Scientist: The surface this binder covers on RimP, a ribosome maturation factor from Synechococcales, takes in an exposed strand, a helix beside it and a nearby aromatic patch.

The target sequence: MAHPPLEPIEALASATAQSLGFLMESVVLHSHRAPQALIVAVRKGDGSDVNLDDCASFSQAFGEALETGELLTGAYVLEITSPGLGDVLQQDRDFRSFRGFPVCVRQRDAKGGEIQREGTLLGRDADAVELNLRGRIQRIPRSDVLEVRLTSPSA

The starting minibinder: MKITVTYRGKEYELDDDDENVEVEYQEDEDGNWLTRVSGFLPGVIITFTQYSRDDGIYSYVSIRELKR

Here is the predicted structure of the unmutated complex.
Amino acid sequence: MAHPPLEPIEALASATAQSLGFLMESVVLHSHRAPQALIVAVRKGDGSDVNLDDCASFSQAFGEALETGELLTGAYVLEITSPGLGDVLQQDRDFRSFRGFPVCVRQRDAKGGEIQREGTLLGRDADAVELNLRGRIQRIPRSDVLEVRLTSPSA
Amino acid sequence: MKITVTYRGKEYELDDDDENVEVEYQEDEDGNWLTRVSGFLPGVIITFTQYSRDDGIYSYVSIRELKR
């Protein structure tokens, strides 16, 4: 199955943001998720943070534009955020900012399936995400990492 | 704690005592903290996060919707 090209989606997000007085900060498509997830971070035109109502307005306008352009097919999650940390860690800053916090890493296993590992985040370098799991260091190659997210502290 | 939000013309009141509201609090050894409140509405999850770092306090909001 062909994945939709990200460039048209980015262009549409940028155009939608501009029409509403926002600035598009980033667009991420997680096409490997079931359902796939499209995450757009926006900021107000003056550089200040958006609130929830701003996100709702953008979500409605962008969602309508996506449907009109038929840029995604099938079920998907549309997430609109302010810039910064959500519960999913993506940027190098996120991995520095939450060093020492509990995270869950969703990764490919050797058999082509998915597994999850929970531990304390030690960081991410060019090659791997590193966790402390009950005193053991786990290095998960970045190529195997599907998602890293904050979790509640384990009991 | 109660959070009142307007979403698509409807007002919602999210209370941390509600079964459809999840509150997370985390703190590291240096005193940096994170508080996240999530409301689970029909077909949508809203999230408010506030967290500290060495240079200040930051906010994050998100809306997640399942599209068909």

Colleague: Structures and binding changes here are computed, not measured, by a model that assesses predicted interfaces. The binder's last strand pairs with the target from Tyr76 to Ser82. Each round mutates the best design so far, the incumbent. Mutated residues are always the binder's, and the residues they touch are the target's.

Scientist: Start with serine in place of Thr6, lysine in place of Gln26 and threonine in place of Ser59. Gln26 touches Phe101 and Pro153 and hydrogen-bonds to Thr151's backbone; the others only graze the target. Is the complex more or less stable?

Colleague: About equally stable in the prediction, so the incumbent stays. Lysine keeps only Phe101, but new hydrogen bonds from binder Asp28 and Tyr51 may compensate.

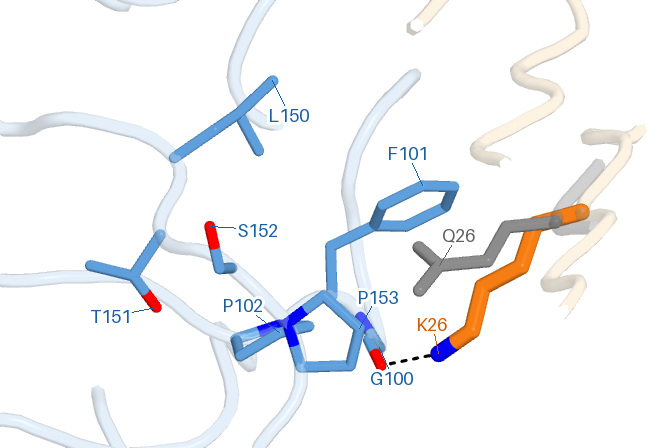
Lysine in place of Gln26 near Phe101 and Pro153, with the old side chain gray, the new orange and target residues blue. In every panel, a dashed line is a polar contact in that particular model; a bond that most other predictions lack is treated as absent in the text.

Scientist: How does binding change with glycine in place of Tyr25, glutamine in place of Glu65 and tyrosine in place of Leu66? Tyr25 brushes Pro153, Glu65 hydrogen-bonds to target Ser59 and Leu78, and Leu66 touches Pro35.

Colleague: Predicted binding erodes. Glutamine keeps both bonds, tyrosine moves to Val77 and glycine makes no lasting contact. Flexible glycine may weaken the binder's strand.

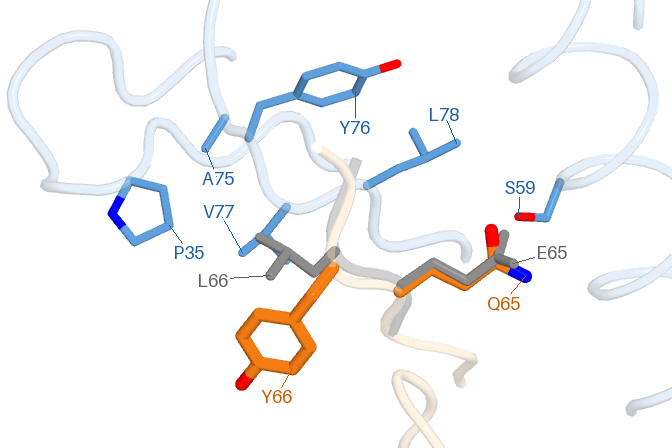
Glutamine at 65 and tyrosine at 66, near target Ser59, Val77 and Leu78.

Scientist: Consider phenylalanine in place of Gln26, methionine in place of Leu34, which touches Phe98, and serine in place of Phe48, which grazes Leu52. Worth it?

Colleague: Not for binding; no change is expected. Phenylalanine meets Phe101 and Pro102, and methionine adds Phe101 and Leu150. Losing the Thr151 bond may offset that nonpolar packing.

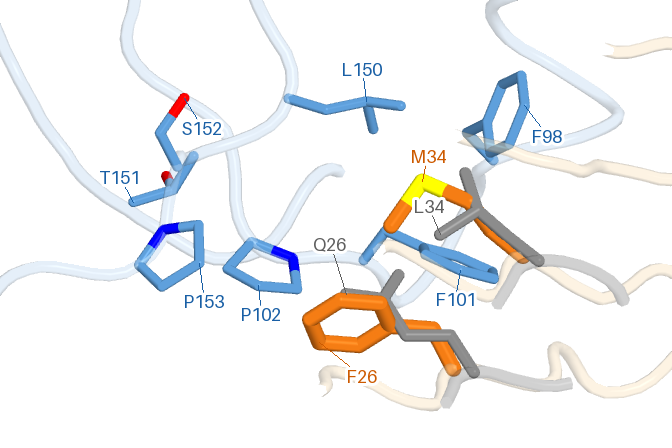
Phenylalanine at 26 and methionine at 34, near Phe98, Phe101 and Pro102.

Scientist: Would methionine in place of Phe48, valine in place of Ser59 and threonine in place of Leu66 alter stability? Only Leu66 has a firm contact, with Pro35.

Colleague: Modelled stability is about the same. Threonine leaves Pro35, and all three new residues merely skim the target, suggesting these positions contribute little.

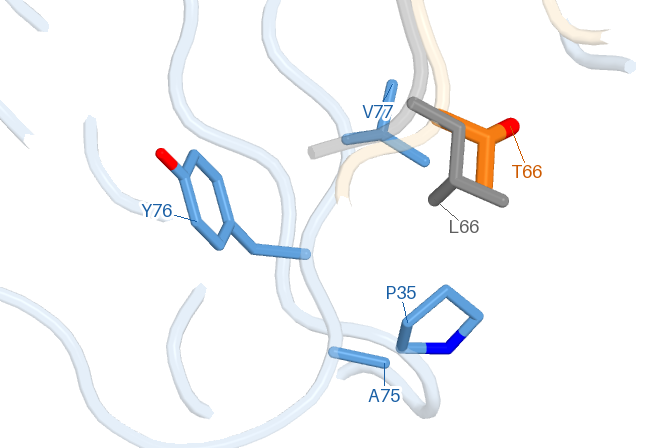
Threonine at 66, near Pro35, Tyr76 and Val77.

Scientist: What about arginine in place of Tyr7, asparagine in place of Arg36 and glutamine in place of Glu65? Tyr7 rests on Ala56; Arg36 touches Asp87 and hydrogen-bonds to Gly86's backbone.

Colleague: Binding weakens in the model. Glutamine again keeps its bonds, but positions 7 and 36 lose their contacts, the likelier cause.

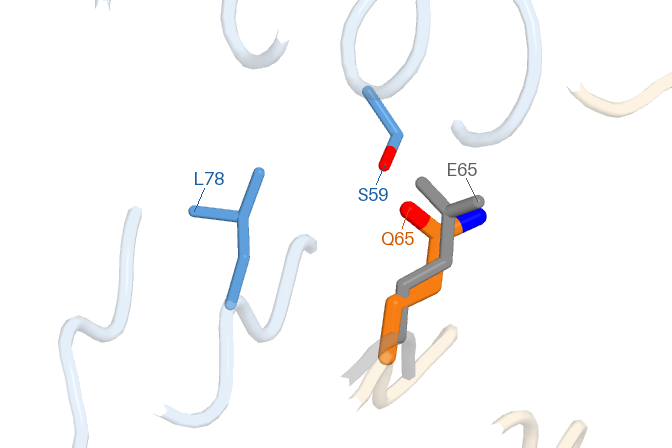
Glutamine at 65, near target Ser59 and Leu78.

Scientist: Is it worth putting serine in place of Tyr7, valine in place of Arg53 and proline in place of Val61? Arg53 touches Ser97 and Phe98; Val61 touches Asn51 and pairs with Ser82.

Colleague: Probably not; predicted binding falls sharply. The model finds no reliable placement, so contacts cannot explain it. Proline lacks a backbone NH and may strain the strand, but it has company here.

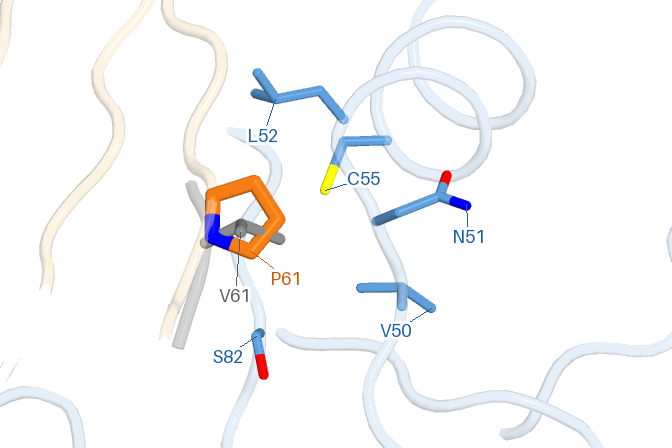
Proline in place of Val61, near Asn51, Leu52 and Ser82.

Scientist: With just phenylalanine in place of Glu65, the partner of target Ser59 and Leu78, is the complex more or less stable?

Colleague: Less stable, by prediction, and its arrangement is uncertain. A bulky ring that cannot hydrogen-bond to serine plausibly suits this spot poorly.

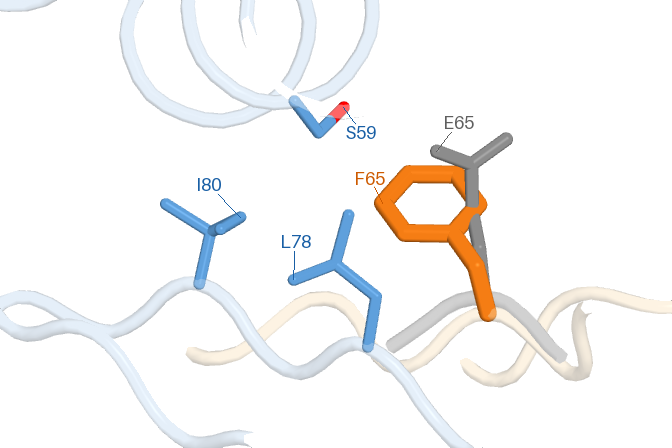
Phenylalanine at 65, near target Ser59, Leu78 and Ile80.

Scientist: Explain the effect of threonine in place of Tyr25, threonine in place of Arg53 and arginine in place of Ile63. Ile63 lies against Leu52, Cys55 and Ala56 and pairs with Ile80.

Colleague: Computed binding drops. Thr53 adds Phe101, while Arg63 reaches target Ser59 but leaves Leu52. The binder shifts, pulling its Val5 and Tyr7 off the helix. That nonpolar patch probably dislikes a charge.

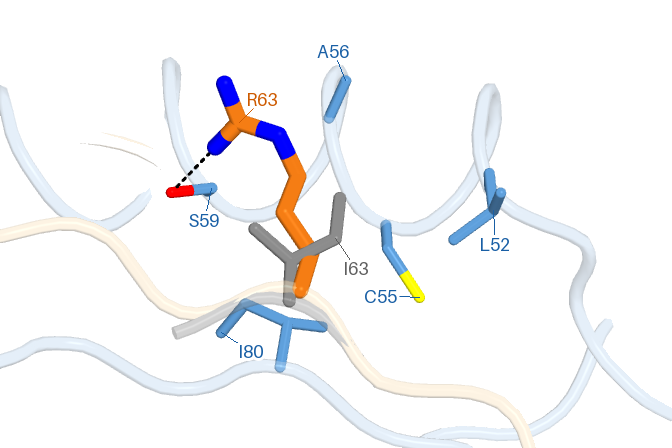
Arginine at 63, near Leu52, Cys55, Ala56 and target Ser59.

Scientist: Take tyrosine in place of Glu24, isoleucine in place of Thr49 and histidine in place of Tyr60. Glu24 grazes Ser152, Thr49 has no regular partner, and Tyr60 lies along Thr81, Ser82 and Gly84 to Gly86. Worthwhile?

Colleague: Probably, yes. A gain is predicted, making this the incumbent. Tyr24 covers Ser152 and Pro153 and bonds to Thr151's backbone, and Ile49 meets Gly86. His60 hydrogen-bonds to Thr81 and the backbone of Ser82 and Leu85. Its ring nitrogens may suit that loop's polar groups, though no mutation is isolated.

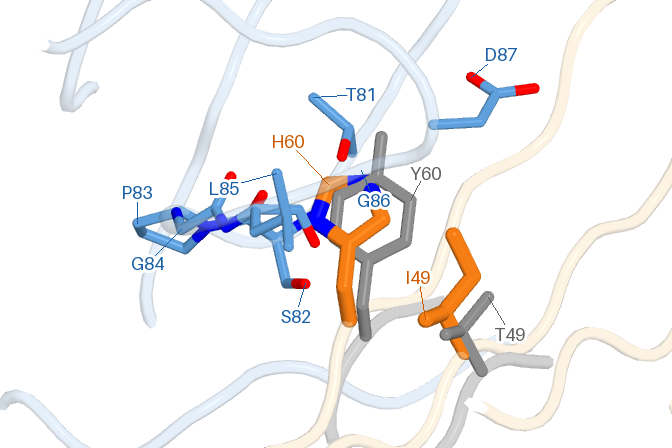
Histidine at 60 and isoleucine at 49, near Thr81, Ser82, Leu85 and Gly86.

Scientist: How stable is the complex with histidine in place of that Tyr24, methionine in place of Gln26 and proline in place of Val61? Gln26 now touches Phe101 and Pro102, and Val61 covers Val50 to Leu52.

Colleague: Less stable in the model. His24 moves to Gly100 and Phe101, and Met26 to Arg99. Proline keeps its packing and a backbone bond to Ser82, so losing tyrosine's contacts may matter too.

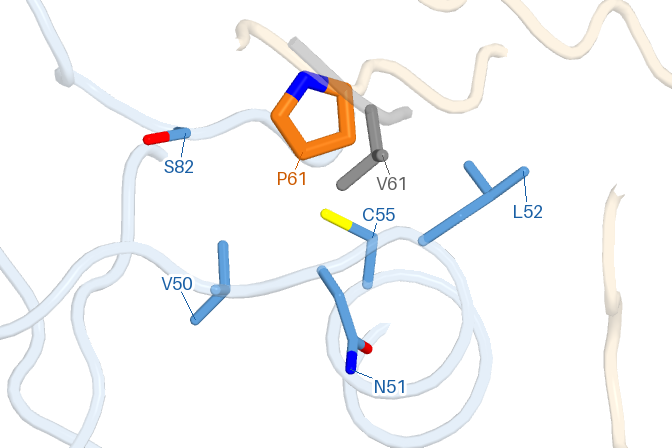
Proline at 61, near Val50, Leu52, Cys55 and Ser82.

Scientist: What does phenylalanine in place of Ile46, which touches Leu52, do alone?

Colleague: It boosts predicted binding and is carried forward. The ring only grazes Leu52, while binder Arg8 gains Asp53 and Ala56, and binder Val5 and Thr6 lose contacts. Direct contact doesn't explain the gain; the binder may be repacking.

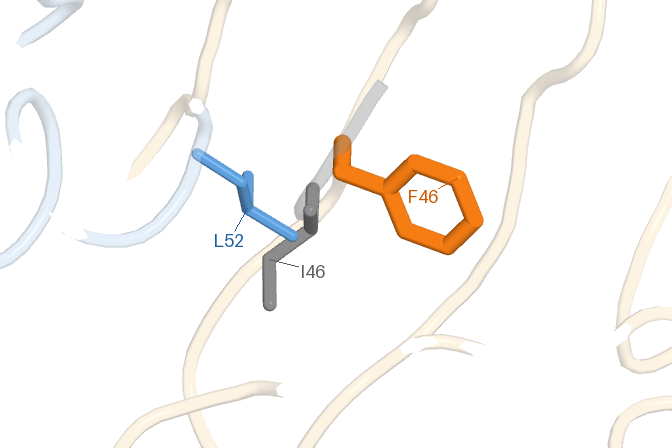
Phenylalanine at 46, near Leu52.

Scientist: Is tyrosine in place of Phe48, now without a lasting contact, worth having?

Colleague: Not for binding; none is expected to be gained or lost, so the incumbent stands. Tyrosine also stays clear of the target, presumably leaving its hydroxyl nothing to contribute.

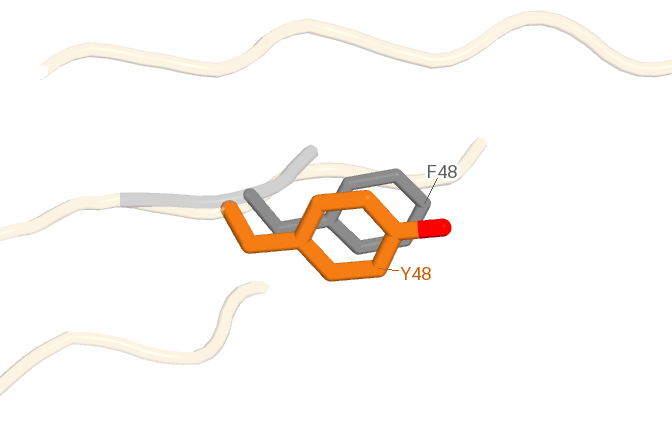
Tyrosine at 48, with no target residue near enough to draw.

Scientist: What happens to stability with threonine in place of Ile49, asparagine in place of Arg53 and isoleucine in place of Lys67? These currently graze Leu85, touch Phe98, and lie on Tyr76 and Leu78, respectively.

Colleague: It declines in the prediction. The Leu85, Phe98 and Leu78 contacts go, although Ile67 still pairs with Tyr76. The shorter side chains probably lack the reach.

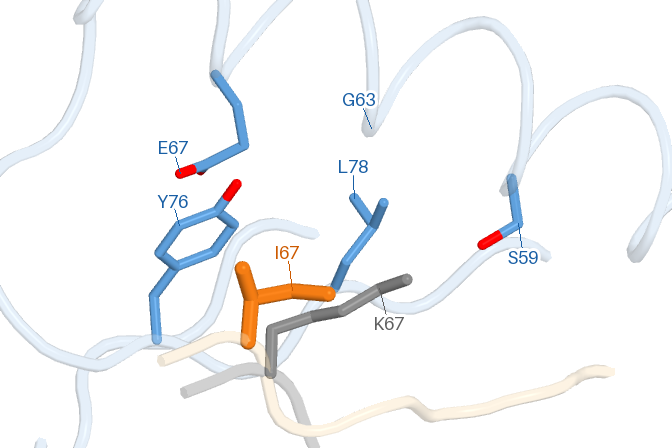
Isoleucine at 67, near Tyr76 and Leu78.

Scientist: How do histidine in place of Arg53, methionine in place of Ser59 and methionine in place of Leu66 affect binding? Only Arg53, on Phe98, makes firm contact.

Colleague: They erode modelled binding. Histidine trades Phe98 for Arg93 and a bond to Ser97, and Met66 gains Pro35 and Val77. Arginine's length and charge may fit better near target Asp94.

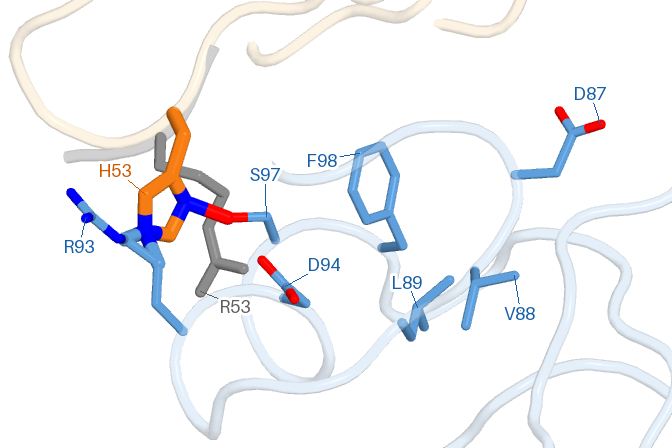
Histidine at 53, near Arg93, Asp94, Ser97 and Phe98.

Scientist: Any merit in asparagine in place of Ser62, aspartate in place of Glu65 and methionine in place of Leu66? Ser62 touches Thr81, and Glu65 retains its two bonds.

Colleague: Probably not; a large fall is predicted. Yet Asn62 bonds to Glu79, Asp65 keeps both bonds and Met66 touches Val77, so contacts don't explain it. Asparagine and aspartate generally favor strands poorly, which could undermine the pairing.

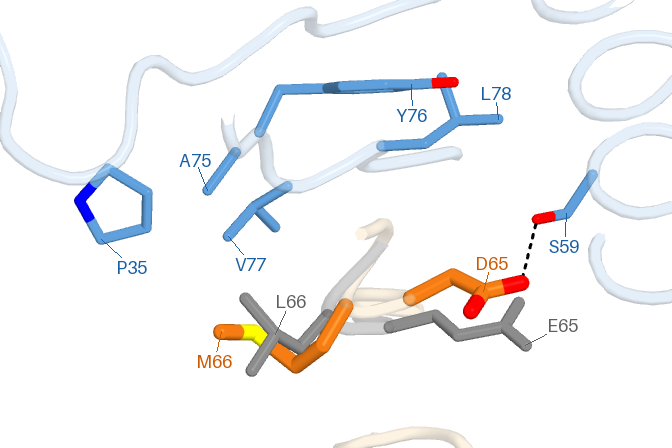
Aspartate at 65 and methionine at 66, near target Ser59, Val77 and Leu78.

Scientist: More or less stable with glutamine in place of Tyr7, glutamine in place of Arg8 and alanine in place of Ile49? Tyr7 covers Leu52 and Ala56, Arg8 meets Asp53 and Ala56, and Ile49 brushes Leu85.

Colleague: Far less stable, as computed. None of the replacements holds a contact, and binder His60 leaves Leu85. Uncovering the helix's nonpolar face is a likely cost.

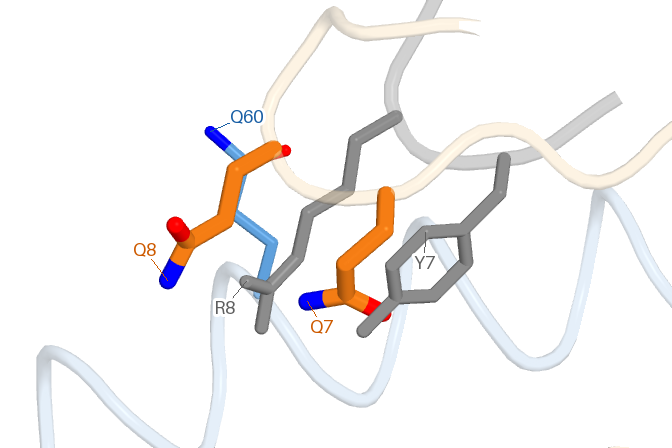
Glutamines at 7 and 8 near Gln60, with the old binder overlaid on the new pose.

Scientist: Describe the effect of methionine in place of Tyr24, asparagine in place of Arg53 and arginine in place of Ile63. Tyr24 now just brushes Phe101, Arg53 touches Phe98, and Ile63 sits on the helix.

Colleague: Predicted binding erodes badly. Met24 reaches Pro102 and Pro153, but Asn53 loses contact. Arg63 again abandons Leu52, and binder Tyr7 and Arg8 leave the helix, reinforcing the suspicion about charge there.

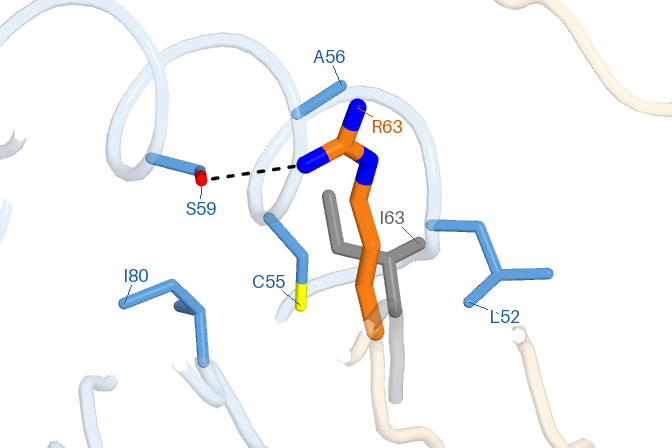
Arginine in place of Ile63, near Leu52, Cys55 and Ala56.

Scientist: Consider leucine in place of Gln26, asparagine in place of Asp28 and asparagine in place of Gly43. The first two graze Phe101 and Ser97; Gly43 has no partner. Worth it?

Colleague: Probably, yes; predicted binding rises, and this becomes the incumbent. Leu26 lies on Phe101 and Pro102. Asn28 touches Phe101 and bonds to the backbone of Ser97 and Arg99, plausibly because its amide can donate hydrogen bonds where aspartate cannot. Asn43 stays clear. On the helix, binder Val5 and Thr6 take over from Tyr7 and Arg8. The credit cannot be divided.

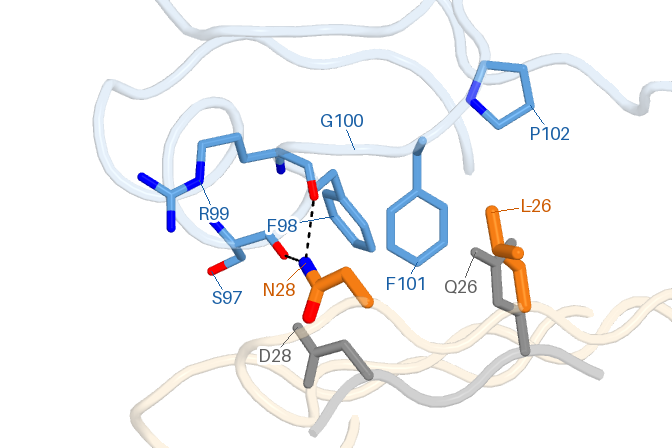
Asparagine at 28 and leucine at 26 near Ser97, Arg99 and Phe101, with the old binder overlaid on the new pose.

Scientist: What of stability with isoleucine in place of Leu34, isoleucine in place of Val61 and leucine in place of Ile63? Leu34 spans Phe98 and Phe101, Val61 covers Val50 to Leu52, and Ile63 touches Cys55, Ala56 and Ile80.

Colleague: It is predicted to fall. Ile34 loses Phe98, Ile61 loses Val50 and a bond to Thr81, and Leu63 trades packing against Ile80 for Leu52. Shape seems to matter even among similar residues.

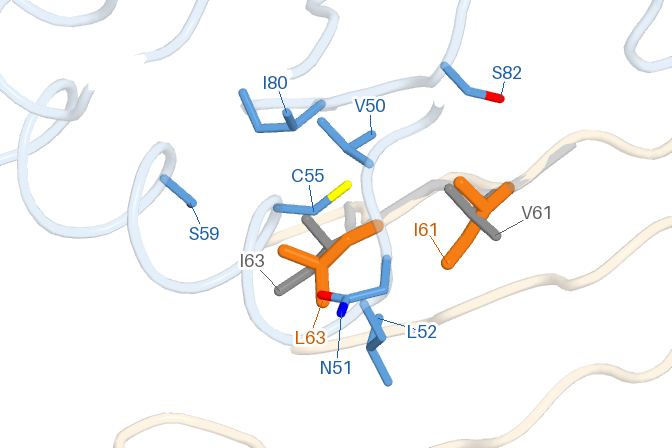
Isoleucine at 61 and leucine at 63, near Val50, Leu52, Cys55 and Ile80.

Scientist: Which design is best overall?

Colleague: The incumbent carrying Tyr24, Leu26, Asn28, Asn43, Phe46, Ile49 and His60. It is predicted to bind far better than the start, with a confidently modelled interface.

Its sequence: MKITVTYRGKEYELDDDDENVEVYYLENEDGNWLTRVSGFLPNVIFTFIQYSRDDGIYSHVSIRELKR

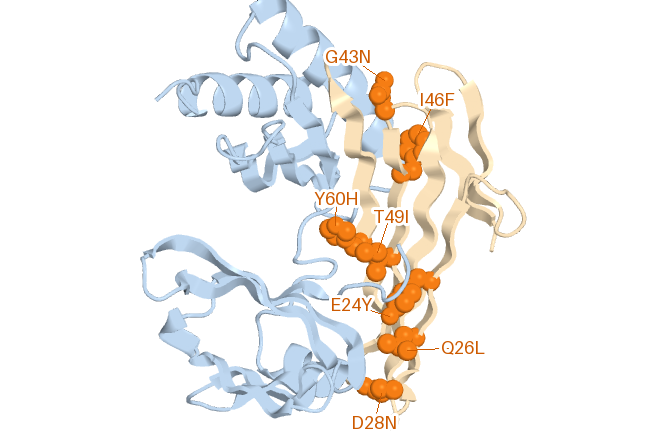
The whole final complex, target pale blue and binder pale orange, with changed side chains as orange spheres.

Scientist: So what does this target want?

Colleague: The predictions favor a binder strand paired with target Tyr76 to Ser82. On the binder, that means hydrogen-bonding histidine at 60, branched nonpolar Val61 and Ile63 against the helix region, glutamate at 65 and a long lysine at 67. They also favor nonpolar Tyr24, Leu26 and Leu34 over the target's phenylalanines and prolines, an amide at 28 for its backbone, and Arg53 to pair with target Asp94. Phenylalanine at 46 is the one gain shown alone.

They disfavor an aromatic ring at binder position 65. With less certainty, since the mutations come in groups, they argue against charge at 63, proline at 61, shorter residues at 53 and stripping the helix contacts around 7 and 8.